Interviewer: The target is the bacterial UPF0102 protein H6739_17120: MPSARRRAAYRAGLDAEERVAEHLEAAGWRIIARRWRGGRGELDLIARDGSRLRFVEVKLRQPGDPVGLECVSGHKLRRLRSAAEAFLMGYDGPLREACLMVALVEPGPDGVAIHLLDDPD

The starting minibinder is: MNENIDVEEFVKKLSNKSFLQKQVAKKLVLRLVKKDEEVKKELSKFLSSGSISEEEAKKLIDVLKKYGSEDSEEVLKIIFE

Predicted starting complex, target first:
């Protein structure tokens, strides 16, 4: 029972990640990495648009969850920032701007709704 | 290169950047000075901290002026934007 629920949650996370990747691609981003590990964390997606980078954490929104960046704990944000920093250290491509992004995925009547939240900090 | 760079404004602008945008600035400066290992070590030390002192800003500005190229001006645009 716990492993079945854990597997279901894992698969739902993968589906949400695919929806976000499709959403970003439709908006002109190229997905250049998935589930990238570095520093002390993991980035669900890394997207590039020319010289702009987005380090993306995909989060399934549950009923009652916050709609802003507070949906991700400060501890989690620090890990995401650490992973993004590690990626940048080895990145040789075009670069002018980089930002951490949380993609909130909300199930709805016509599929999923995706809300993109850039980390200003 | 703009020789009238205000150190106080530079520190303020860079300090107001997000953590990742500071790392982008660091990365771009390190790309610019890649052949000069002494300068590279100096800049890497100061960019490791979460803040930038006025002394460190002066050193960074001096490096950007020394390399007075399109790449240096691009780095300045990124910092001052």
């Amino acid at each position: 029972m716990p492993s079945a629920r854990r597997r279901a949650a894992y698969r739902a996370g993968l589906d949400a990640e695919e929806r976000v990747a499709e959403h970003l691609e439709a908006a002109g981003w190229r997905i250049i990495a998935r589930r990238w590990r570095g520093g002390r964390g993991e980035l669900d997606l890394i997207a590039r648009d020319g010289s702009r980078l987005r380090f993306v954490e995909v989060k399934l929104r549950q009923p009652g969850d916050p709609v802003g960046l507070e949906c991700v704990s400060g501890h989690k944000l620090r890990r995401l920032r650490s992973a993004a920093e590690a990626f940048l250290m080895g990145y040789d491509g075009p670069l002018r701007e980089a930002c951490l992004m949380v993609a909130l995925v909300e199930p709805g009547p016509d599929g999923v709704a995706i809300h993109l939240l850039d980390d200003p900090d | 290169m703009n020789e009238n760079i205000d150190v106080e404004e530079f520190v303020k602008k860079l300090s107001n950047k997000s953590f990742l945008q500071k790392q982008v600035a660091k990365k771009l400066v390190l790309r610019l000075v890649k052949k000069d290992e002494e300068v590279k070590k100096e800049l890497s030390k100061f960019l490791s901290s979460g803040s930038i002192s006025e002394e460190e800003a002066k050193k960074l500005i001096d490096v950007l002026k020394k390399y007075g190229s399109e790449d240096s001006e691009e780095v300045l645009k990124i910092i001052f934007e």

Designer: All structures and binding outcomes here are computed, not measured.

Interviewer: Hypothetically, would changing the binder with S18N, F19N and K27Y make binding worse or better?

Designer: Far worse, by prediction. Originally, S18 rests against target D121, F19 against target R81 and E85, and K27 hydrogen-bonds to the target backbone at L88, M89 and Y91. This candidate cannot be placed reliably, so its new contacts are unknown.

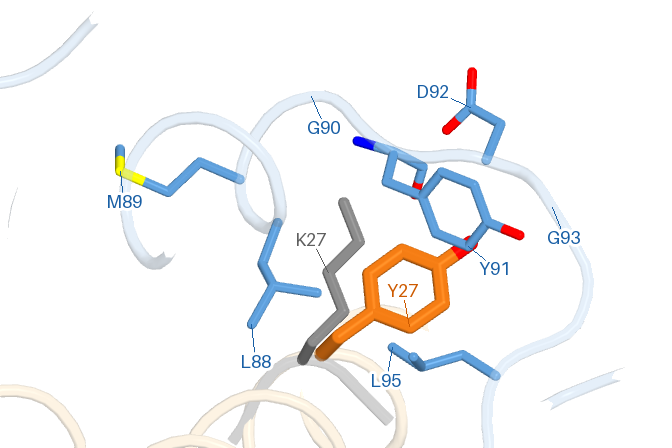
K27Y laid onto the earlier pose, with the old side chain gray, the new one orange, and target residues including L88, M89 and Y91 blue. Here and below, any dashes link polar atoms that lie close in one sampled model; the text counts only contacts that most of the models share.

Interviewer: Suppose I claim V24M beats the current lead. Do you agree?

Designer: No, predicted binding is far worse. In binder helix 2, valine nestles against target L95, R96 and A98. Methionine keeps these neighbors and adds target E97, so lost contacts are not the explanation. The site may simply suit a compact side chain.

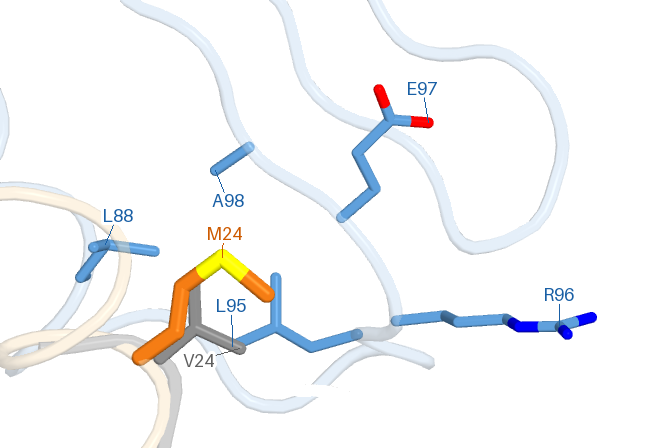
V24M beside target L95, R96, E97 and A98.

Interviewer: Quickly, do K27H and E74D improve binding?

Designer: No, modelled binding drops. Histidine retains only the hydrogen bond to target Y91's backbone. The shorter D74 keeps the salt bridge to target R96 but loses its packing there. Either change could be responsible.

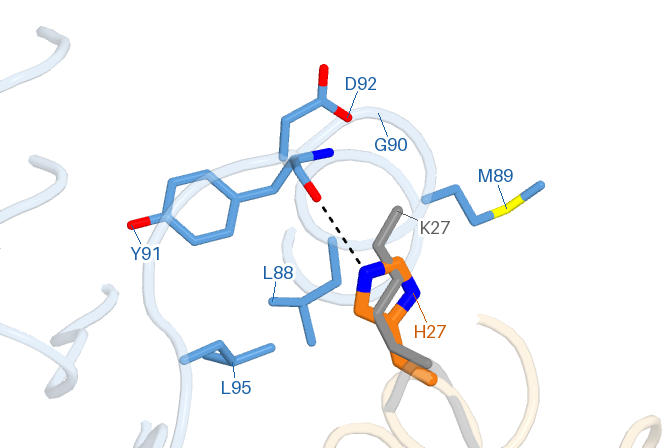
K27H near target L88, M89 and Y91.

Interviewer: Might a candidate with F19Y, V24M and I78Q bind more poorly?

Designer: Yes, much poorer binding is expected. No dependable pose emerges to show what replaces the old contacts, including I78's with target R96. V24M is damaging alone, so the other changes cannot be judged.

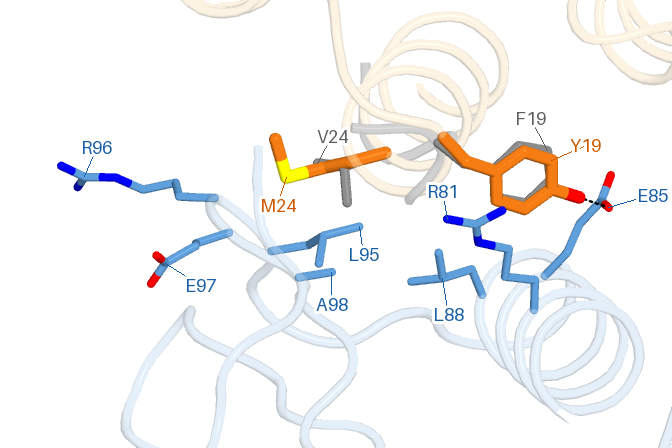
V24M and F19Y with target R81, E85, L95 and A98.

Interviewer: Would I78D alone make binding worse or better?

Designer: Worse, in the prediction. Aspartate trades isoleucine's packing against target R96 for a salt bridge, and binder E74 loses its packing there too. Arginine has a hydrocarbon stem as well as a charged tip, and nonpolar contact seems more valuable at position 78.

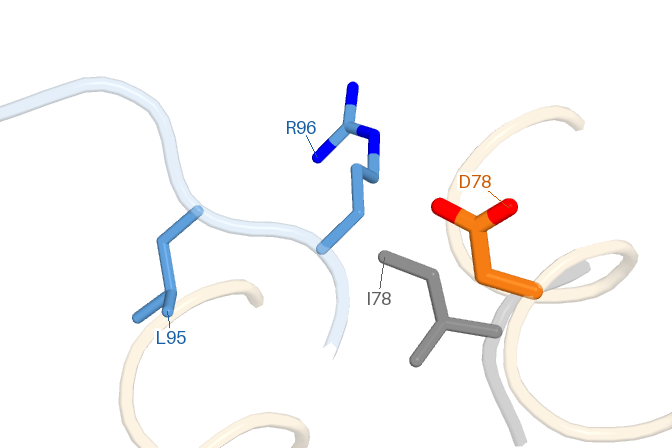
I78D beside target L95 and R96.

Interviewer: My claim is that E54P makes a better binder. Agree or disagree?

Designer: Agree, it is predicted to bind better and becomes the current lead. Neither residue holds a lasting target contact from this spot in helix 4. Proline may stiffen the local backbone, but that is conjecture.

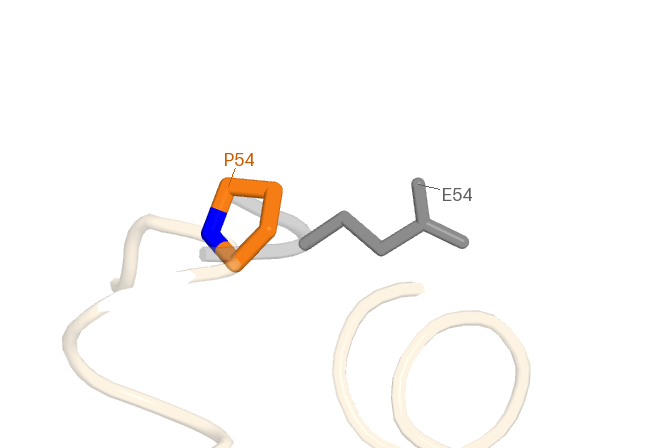
E54P, with no target residue close enough to draw.

Interviewer: Does adding L20A strengthen binding?

Designer: No, computed binding weakens. From helix 2, leucine fits against target F55, A98, C99 and L100, whereas alanine only grazes A98 and C99. It probably leaves this hydrophobic patch underfilled.

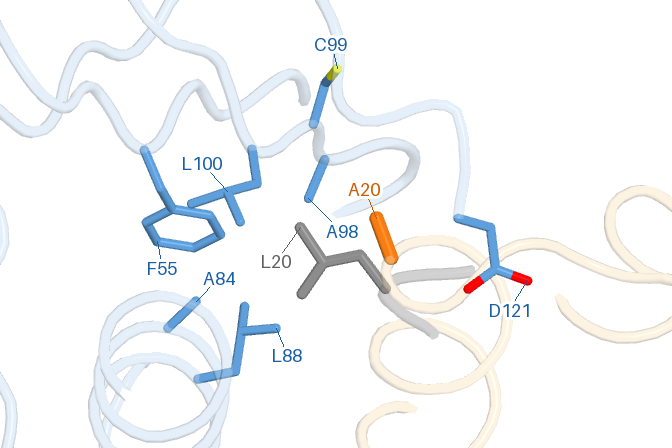
L20A facing target F55, A98, C99 and L100.

Interviewer: Might E8K with L30K bind more poorly?

Designer: Yes, poorer binding is expected. These positions, in helices 1 and 2, have no persistent target contact before or after, so the contacts leave the loss unexplained.

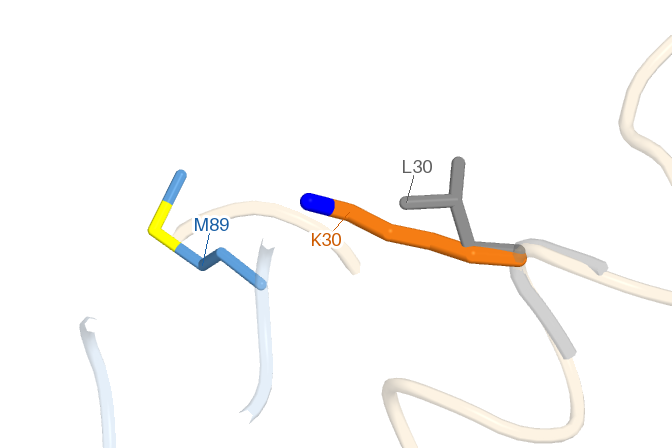
L30K near target M89.

Interviewer: Hypothetically, would K27Q with K77E hurt or help?

Designer: Help, by prediction, and both join E54P in the current lead. Q27 gives up lysine's backbone hydrogen bonds but stays against target L88. In helix 5, E77 lightly brushes target R96, replacing a positive charge that presumably repelled it. Binder Q21 also gains a hydrogen bond to that arginine's backbone. Charge relief is plausible, but neither change is tested alone.

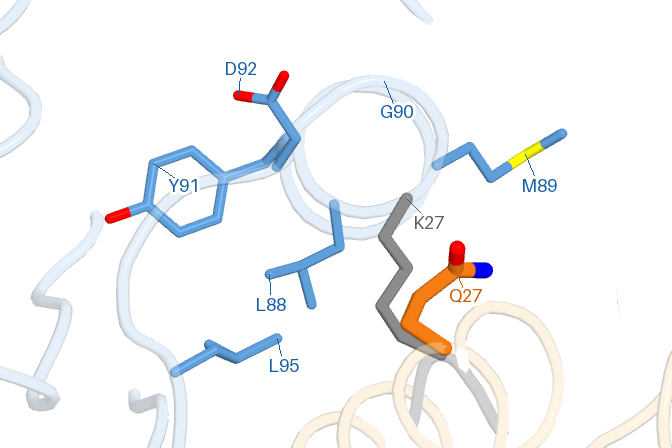
K27Q beside target L88, M89 and Y91.

Interviewer: I propose that L20Y with V24Q beats the current lead. Agreed?

Designer: No, predicted binding is far worse. The original residues cover the target patch around F55, L95 and A98, while this candidate has no trustworthy placement. Larger, more polar side chains may fit that greasy surface badly.

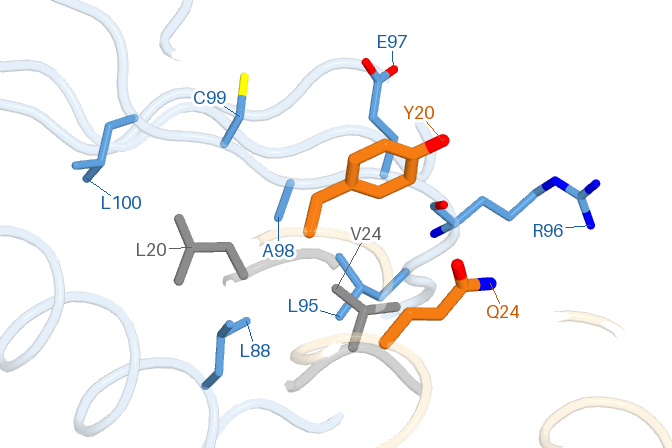
L20Y and V24Q near target L95, A98, C99 and L100.

Interviewer: Do Q21D, L28S and E74Q raise binding?

Designer: No, it is computed to fall. D21 keeps the hydrogen bond to target A98's backbone but loses that to R96's, perhaps because aspartate is shorter and lacks glutamine's donor group. S28 loses a faint contact with target L95, and neutral Q74 forfeits the salt bridge to target R96. Their effects cannot be separated.

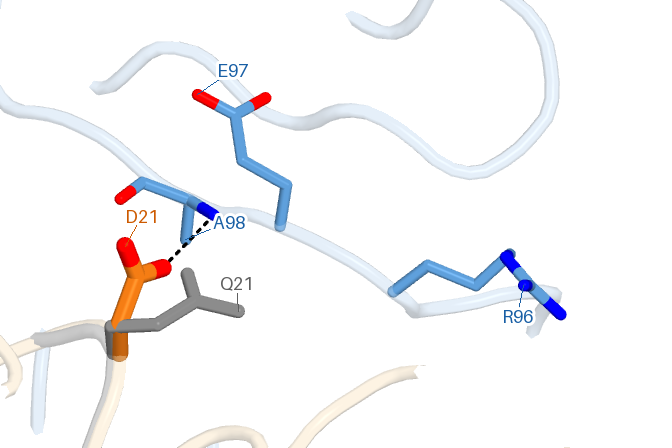
Q21D alongside target R96, E97 and A98.

Interviewer: Should we expect poorer binding from R31S?

Designer: Yes, far poorer binding is predicted. Arginine reaches from helix 2 into a target loop, hydrogen-bonding to the backbone of Y91 and G93 and leaning on D92. Serine holds none of these contacts, apparently lacking the reach.

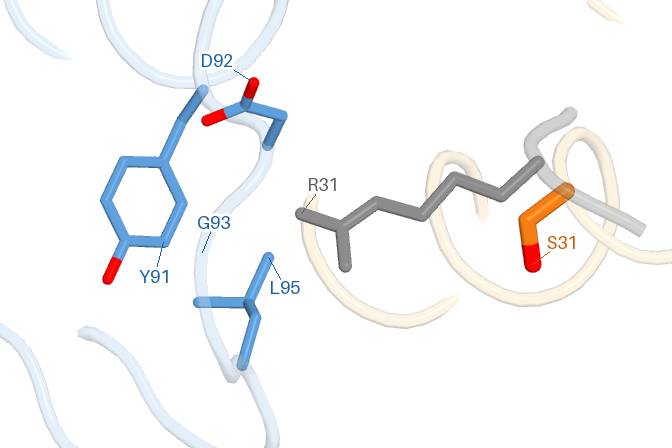
R31S opposite target Y91, D92 and G93.

Interviewer: Would V39I make binding worse or better?

Designer: Neither, as modelled, so it is not kept. Valine and isoleucine alike lack a stable target contact from this helix 3 position.

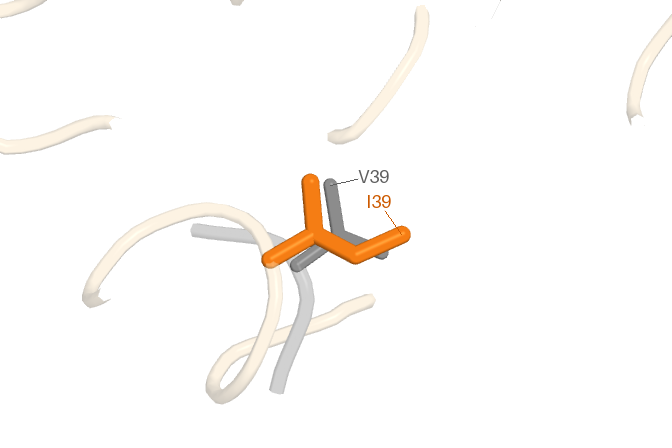
V39I, with no target residue near enough to show.

Interviewer: Say I claim V24I, L28W and E77H improve on the current lead. Do you agree?

Designer: No, expected binding is far worse. I24 adds contact with target E97, W28 hydrogen-bonds to target L95's backbone, and H77 settles against target R96. However, that arginine loses binder I78's packing and binder E81's salt bridge. The new contacts may displace more useful ones.

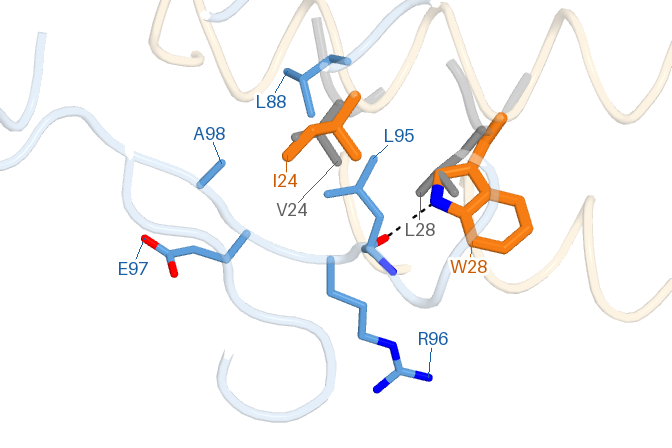
V24I and L28W with target L95, R96 and E97.

Interviewer: Briefly, do F19K, Q27L and E81D help binding?

Designer: No, predicted binding falls sharply. K19 puts a positive charge beside target R81 and loses phenylalanine's contacts with target E85 and D121. L27 only skims target L88, and the shorter binder D81 loses the salt bridge to target R96. Any of these could contribute.

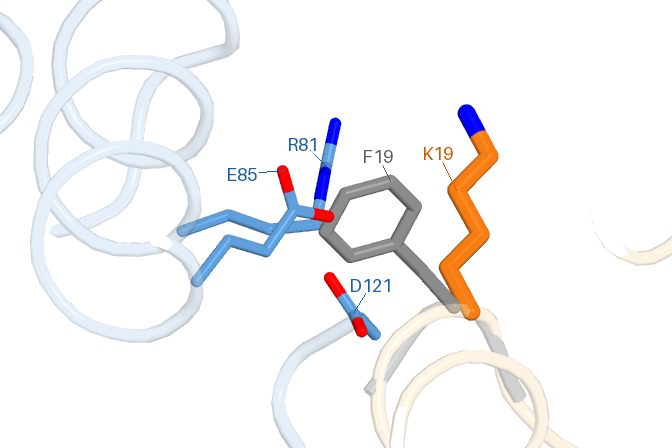
F19K near target R81, E85 and D121.

Interviewer: Might L32I, G68N and E70K weaken binding?

Designer: No, this candidate is expected to bind better, and all three changes enter the current lead. The positions lie in helix 2, a loop and helix 5, respectively. None engages the target consistently before or after, so contacts do not explain the gain.

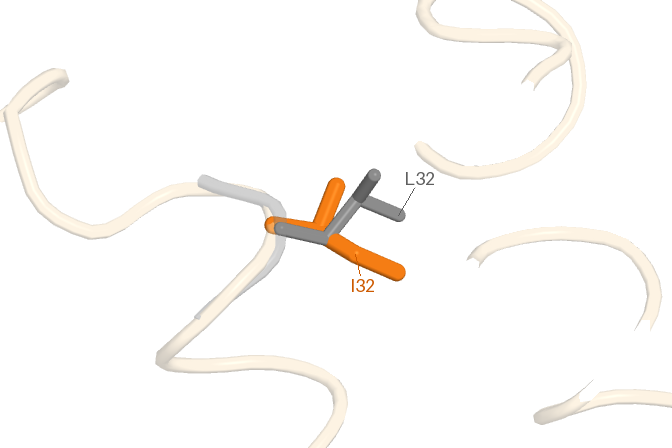
L32I, with no target residue within drawing range.

Interviewer: Hypothetically, would V24I with K26E be worse or better?

Designer: Far worse, according to the prediction. I24 again adds target E97, while E26 loses lysine's salt bridge to target E85. Binder Q21 also loses its hydrogen bond to target A98's backbone. Crowding, charge reversal or both may be responsible.

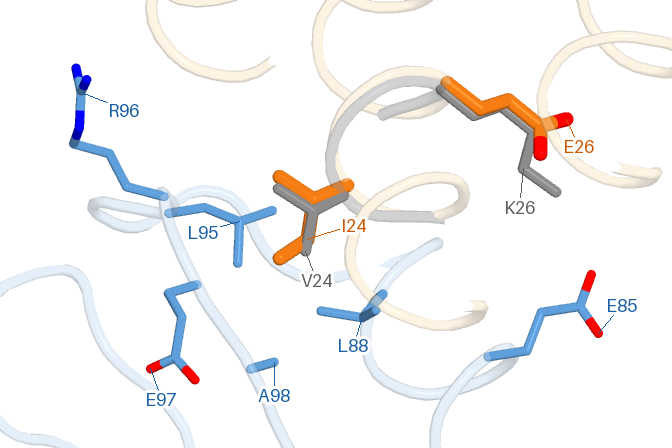
V24I and K26E with target E85, L95, E97 and A98.

Interviewer: Which design comes out best overall?

Designer: The one carrying K27Q, L32I, E54P, G68N, E70K and K77E. It has a confidently modelled interface and is predicted to bind far better than the start: MNENIDVEEFVKKLSNKSFLQKQVAKQLVLRIVKKDEEVKKELSKFLSSGSISPEEAKKLIDVLKKYNSKDSEEVLEIIFE

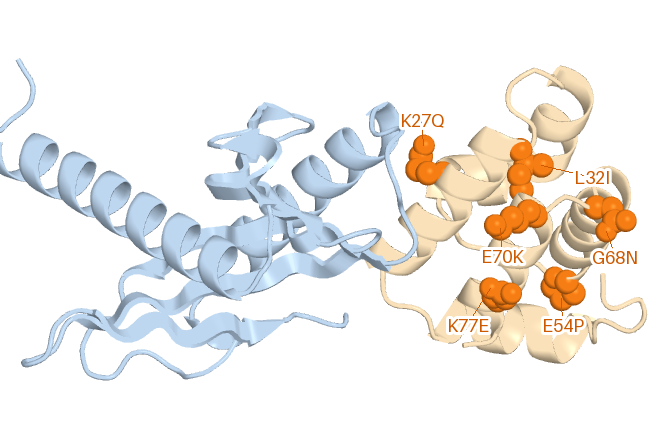
The final complex, with the target pale blue, the binder pale orange, and side chains that differ from the start as orange spheres.

Interviewer: What does this target want from a binder?

Designer: The predictions favor an interface carried by binder helix 2, with a hydrophobic side chain of leucine's size at 20, compact valine at 24, and arginine at 31 reaching the target's loop backbone. Single changes support each, along with nonpolar I78 in helix 5.

Combined changes suggest, less firmly, keeping aromatic F19, hydrogen-bonding Q21, positive K26 facing target E85, and Q27 against target L88. They also point to glutamates at binder 74, 77 and 81 surrounding target R96.

The predictions disfavor enlarging position 24, truncating 20 or 31, trading packing for charge at 78 and, more tentatively, placing positive charges beside target R81 or R96.